Redesigning a minibinder against EPIC3

The target was EPIC3, a cystatin-like cysteine protease inhibitor from Phytophthora.

Target sequence: MAFTRSIALFAGLALAASSAQEATILGGYTQKNATSDDIELLTQATSSANMYNKNVDTRICLIAIENLETQTVAGTNYKFQVAGCPVETDDELGACDDRNCDYSSYNIVIFSQPWSDTIEVTSITPAEYQG

Starting binder sequence: NKEIFYYRKKTFKYIRKEKNSKDILEALKQLYKYVKIYLKENGYKESLEEFKKMYKKLISKKKLDKKKVKSFLLYVRQIALQ

Co-folded model of the target and the binder:
């Protein structure tokens, strides 16, 4: 069994009892307001192609942050909903230049595990625009 | 706020036009001034403290990091142009 079971945990649950075998499933995502540190994490992760999981082929620059949710695992998954525009080169990654583009909403998932110096963009997928 | 929008856009433009750090810094100083006034007038105490901290960190380096300037501009949109 892959024993992955999308568990929303940390709703006051046994976080300290989360074992190594359950590191991938805890509480669900909890909404929060993005702080300056969260925005720096987002732009640090998305601006460097070497921080992208090999299976993530989508490349966008960022116009605005529309939503942020976090999920505690062994580390933190950050799920940013952003307005973004497709880009053609890696040096366009990060915040978009203030140019006209036809933006769309995307969900970007970033895994952060500070004690191992791990930051990884694990998913970028289209999202419904919520304006 | 017209001034915040103007100086944010000007800073992006200067980055895109590859202006030197001195010109970009002047635009950032104006942006900082107007965002600070906005946050203070609206009583957004926590945002004001975060904003000042982020700005001070941004300008503390001998050379401006354009990626970090863009992060700062994204944050300004979040707190002052929603």

All structures and binding outcomes described here were computed, and none was measured.

Round 1 made the replacements S71Q and Y75H in the binder's fourth helix and gave a predicted loss. Q71 still hydrogen-bonded to target T43, and H75 lay against target S36 and I39 as the tyrosine had. However, the binder shifted, and its E50 and M54 lost their hold around target S36. The new side chains may have suited their neighbours while seating the third helix less well.

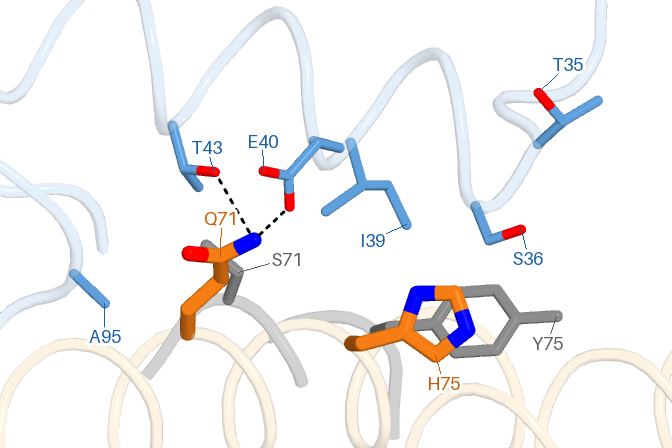
S71Q and Y75H near target S36, I39 and T43, with old side chains in gray, new ones in orange and target residues in blue. Throughout, dashed lines are the polar contacts of just the one model drawn; only those that persist from model to model count as bonds in the text.

Round 2 paired E50K with L74Y, and the predicted loss was large. The variant had no reliable placement on the target. Binder E50, in the third helix, had hydrogen-bonded to the backbone of target S36, while L74, in the fourth, had rested on the nonpolar patch of target I39, L62, A64 and I65. Either reversing the charge or crowding that patch could have been responsible.

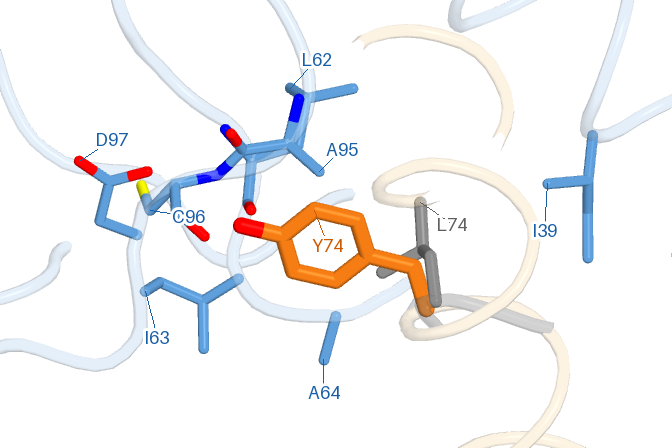
L74Y beside target I39, L62 and A64, with the variant laid onto the earlier design's pose.

In round 3, K9P and E50L also brought a large predicted loss, with no dependable binding arrangement. K9, in the binder's first helix, had only grazed target D98, but proline can disrupt a helix whatever its contacts. Leucine at 50, meanwhile, had no side-chain oxygen to accept a hydrogen bond from target S36.

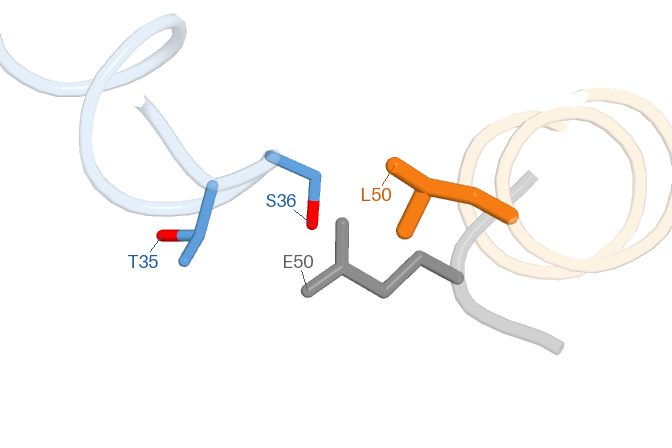
E50L next to target T35 and S36.

Round 4 tried R8F and K9L in the first helix, for a predicted loss. The original residues had brushed target I63 and D98, respectively, and neither replacement found a lasting partner. Some contacts formed elsewhere, but binder K70 lost its salt bridge to target D97 and binder R77 left target A64. Removing positive charge near an acidic loop may have contributed.

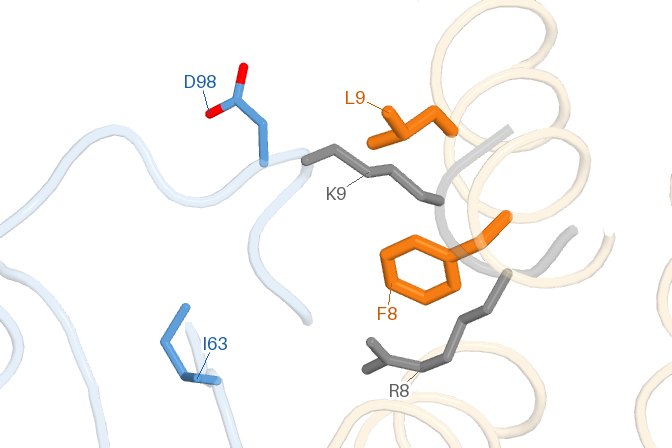
R8F and K9L with target I63 and D98.

E50L and K67E, combined in round 5, produced a large predicted loss. The binder could not be placed with confidence. Its hydrogen-bond acceptor at 50 was gone, and K67, which had lain against target S47 from the fourth helix, had become negative near an acid-rich surface. Every variant lacking an acid at 50 had fared badly, although each carried a second replacement.

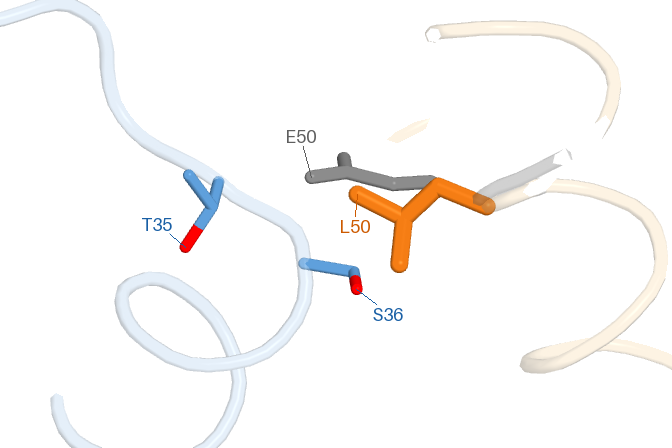
E50L by target T35 and S36, with the variant laid onto the earlier design's pose.

Round 6 introduced E50D and K53R in the third helix and yielded a large predicted gain. D50 kept the hydrogen bond to the backbone of target S36, and also bonded to its side chain and packed against it. R53 just reached the same serine, whereas K53 had had no regular partner. Target S36 begins a helix, where exposed backbone NH groups welcome a carboxylate, so the shorter acid plausibly fitted more snugly. Neither replacement was tested alone, and both were carried forward in the best design so far.

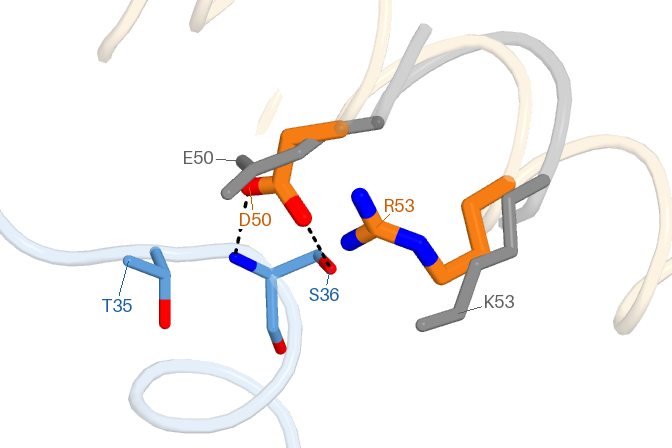
E50D and K53R beside target T35 and S36.

Round 7 changed only R77N, in the fourth helix, and the result was a predicted loss. The arginine had lain against target I63 and A64. Asparagine exchanged that packing for a hydrogen bond to the I63 backbone, and binder L74 slipped away from target I39. Here, covering the strand with a long, positive side chain seemed to be worth more than the new bond.

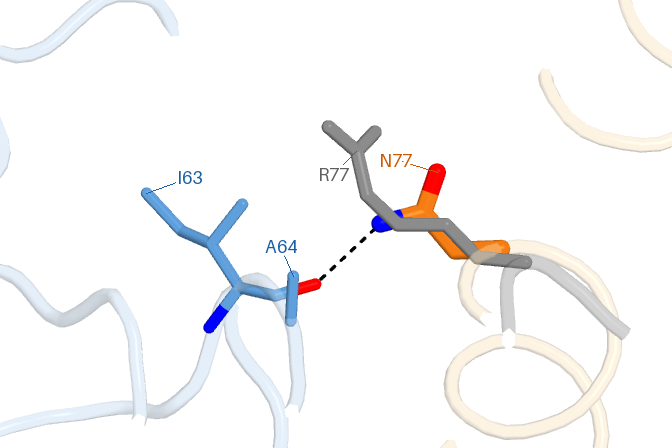
R77N alongside target I63 and A64.

With F12M and Q82E, round 8 left predicted binding essentially unchanged, and the pair was not kept. F12, in the first helix, had packed against target D97 and D98. Methionine reached only D98, while binder R16 and K70 picked up backbone hydrogen bonds to the same loop, perhaps compensating. Position 82, at the binder's tail, stayed clear of the target in both forms.

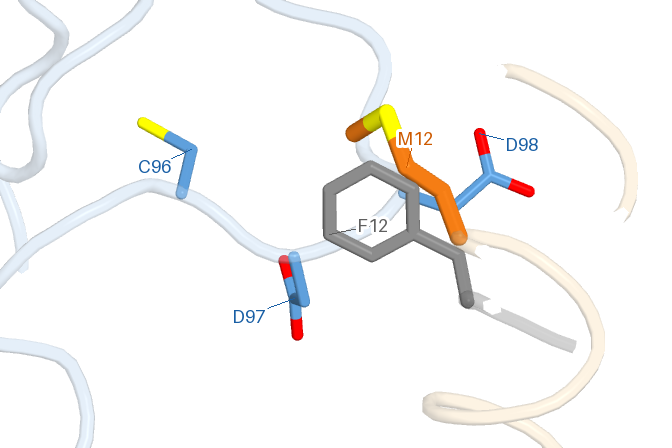
F12M near target C96, D97 and D98.

Round 9 combined K9Y and L74W, at a large predicted loss. No trustworthy pose remained. Binder K9 had by now been forming a salt bridge with target D98, which tyrosine could not maintain. Binder L74 had been nestled among target I39, L62, A64, I65 and A95, and tryptophan, like tyrosine before it, was probably too bulky for that space.

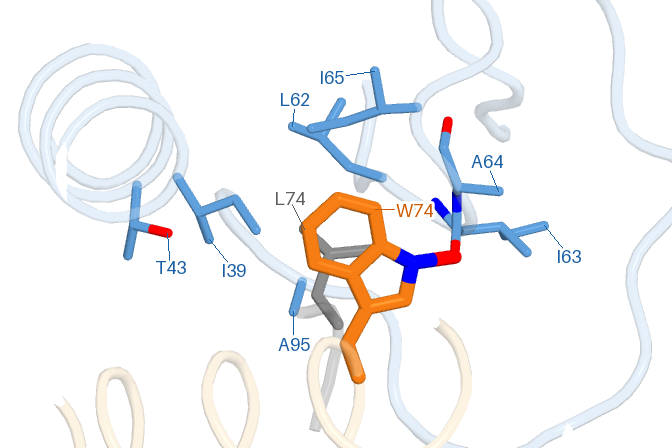
L74W among target I39, L62, A64, I65 and A95.

Round 10 tested M54K and Q78H, with no appreciable predicted gain or loss. In the third helix, K54 preserved methionine's packing on target S36 and E40 and added salt bridges to D37 and E40. In the fourth, H78 settled against target A34, I39 and I65, where glutamine had only skimmed A34 and I65. Yet binder D50 lost its packing and backbone hydrogen bond at target S36, which may have cancelled these additions. The variant was set aside.

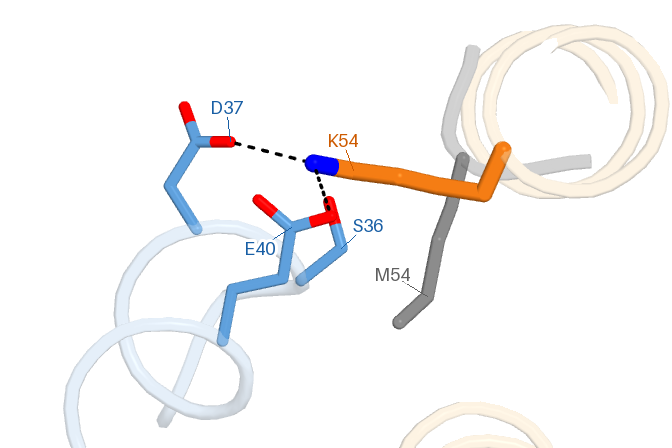
M54K facing target S36, D37 and E40.

K9R alone, in round 11, made no real difference to predicted binding and was not adopted. The lysine's salt bridge to target D98 gave way to a glancing contact from arginine. That particular bridge therefore appeared dispensable, at least with the positive charge retained.

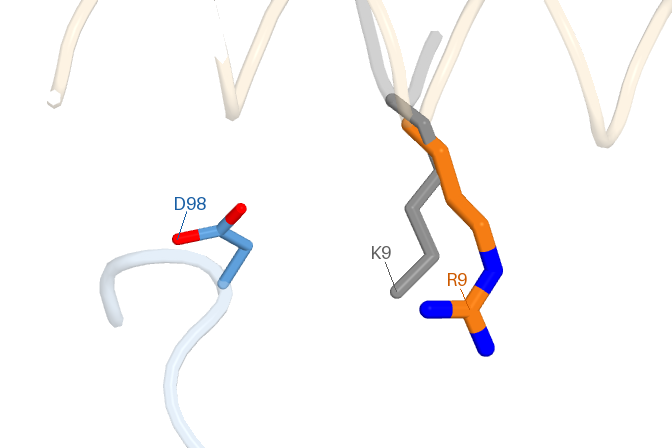
K9R near target D98.

Round 12 brought R53G and K57F to the third helix, and a predicted loss followed. Binder R53 had lightly touched target S36, and binder K57 had formed salt bridges with target D37 and E40. Neither new residue engaged the target, although binder K68 took up a bridge to E40. Phenylalanine could not complement the acids, and glycine may also have loosened the helix.

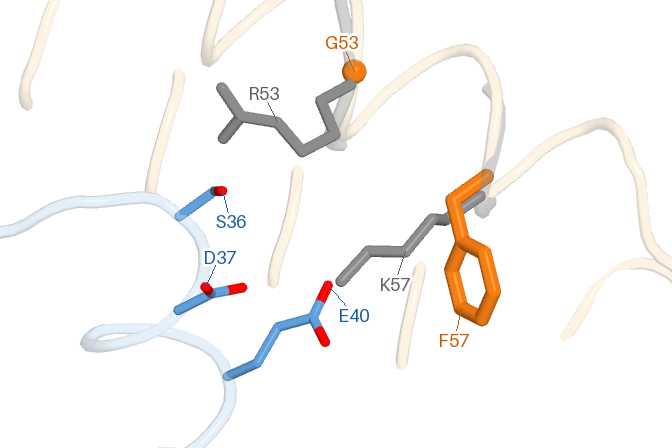
R53G and K57F opposite target S36, D37 and E40.

For K57I and L74Y in round 13, the predicted loss was large. The binder moved to a different pose, with its I57 against target N100 and Y103 and its Y74 against target N67 and Y129. Both the salt bridges from 57 and the leucine's nonpolar seat were abandoned. This was consistent with an aromatic ring at 74 fitting the original site poorly, though the lost lysine could also have mattered.

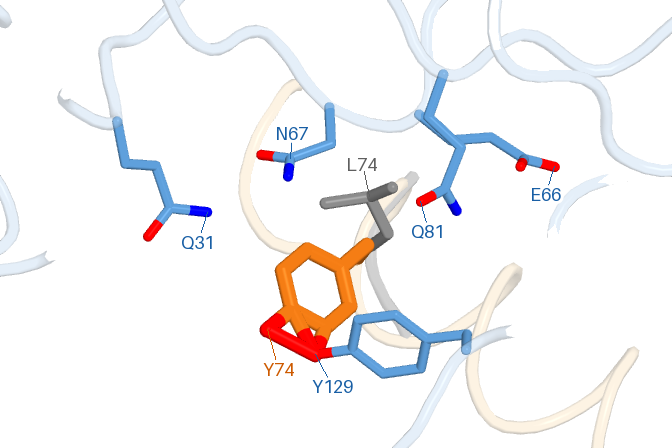
L74Y near target E66, N67 and Y129, with the old binder laid onto the new pose.

Round 14 joined K57Y to K70R and ended in a predicted loss. Y57 made no sustained contact in place of the bridges to target D37 and E40. In the fourth helix, R70 traded lysine's salt bridge with target D97 for packing on that residue and a hydrogen bond to the backbone of target A95. As in round 12, binder K68 bridged to target E40 while binder L74 lost target I39, suggesting that K57 helped hold the binder in register.

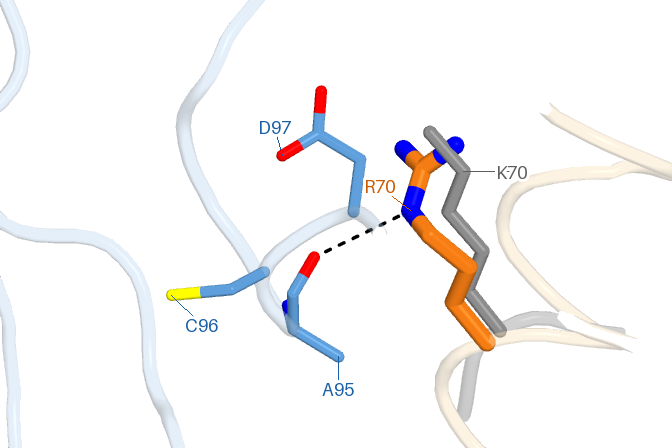
K70R beside target A95, C96 and D97.

Round 15 made the single replacement Q78H, which gave a predicted gain. Where glutamine had had only marginal contact, the histidine ring packed against target A34, I39 and I65, apparently extending the patch covered by binder L74. Binder R77 gained a salt bridge to target D98, while binder K9 and K70 lost theirs to the acidic loop. Q78H joined the best design so far. Its effect alone implied that M54K had offset it in round 10, despite that lysine's extra salt bridges.

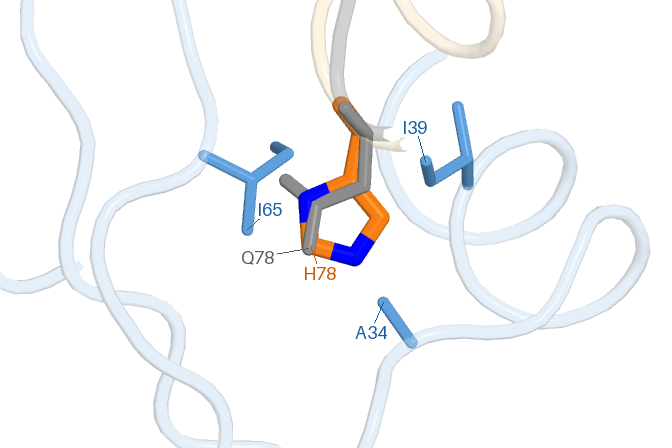
Q78H with target A34, I39 and I65.

In round 16, K67V and S71A in the fourth helix delivered a predicted gain. Lysine had scarcely reached target S47, whereas valine packed against target T43, Q44 and S47. Alanine gave up serine's hydrogen bond to target T43 but lay against both T43 and E40. Binder K57 also bridged to target D37, and binder K70 bonded to the backbone of target L93. Compact nonpolar side chains may have let the two helices sit closer, though their separate contributions were unknown. Both were kept.

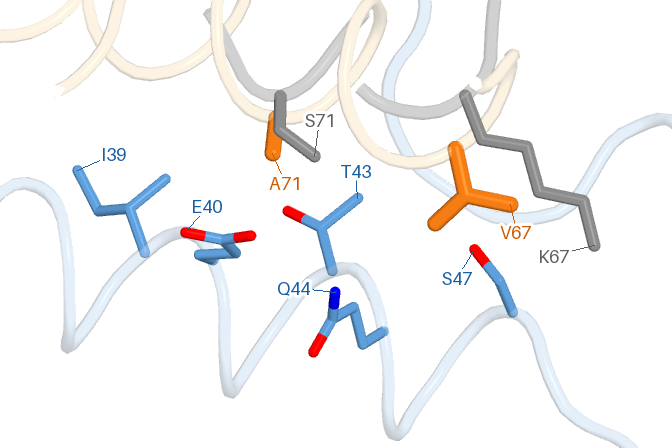
K67V and S71A along target E40, T43, Q44 and S47.

The best design overall carried E50D, K53R, K67V, S71A and Q78H. It showed a large predicted gain over the starting binder and had a confidently modelled interface.

Final binder sequence: NKEIFYYRKKTFKYIRKEKNSKDILEALKQLYKYVKIYLKENGYKESLEDFKRMYKKLISKKKLDKVKVKAFLLYVRHIALQ

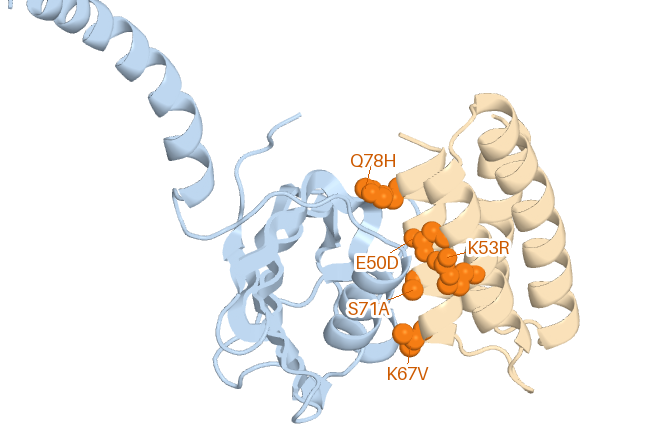
The final complex, with the target in pale blue, the binder in pale orange and side chains that differ from the start as orange spheres.

For EPIC3, the predictions favored an interface built around the binder's fourth helix. They favored leucine at 74 on the nonpolar patch of target I39, L62, A64 and I65, histidine at 78 extending the coverage to target A34, and arginine at 77 lying along target I63 and A64. Valine at 67 and alanine at 71, tested together, suited the helical face around target T43, and tyrosine remained at 75 against target S36 and I39.

On the binder's third helix, the predictions favored aspartate at 50 for hydrogen bonding to target S36, introduced alongside arginine at 53, with methionine retained at 54 and lysine at 57 facing target D37 and E40. Binder F12, R16 and K70 met the target's loop from L93 to D97, where individual contacts appeared more interchangeable.

The predictions argued against shortening binder R77 to asparagine and, on evidence from paired replacements only, against large aromatics at 74, losing the acid at 50 and uncharged side chains at 57. A new salt bridge or hydrogen bond did not guarantee a predicted gain, particularly when it came at the expense of close packing.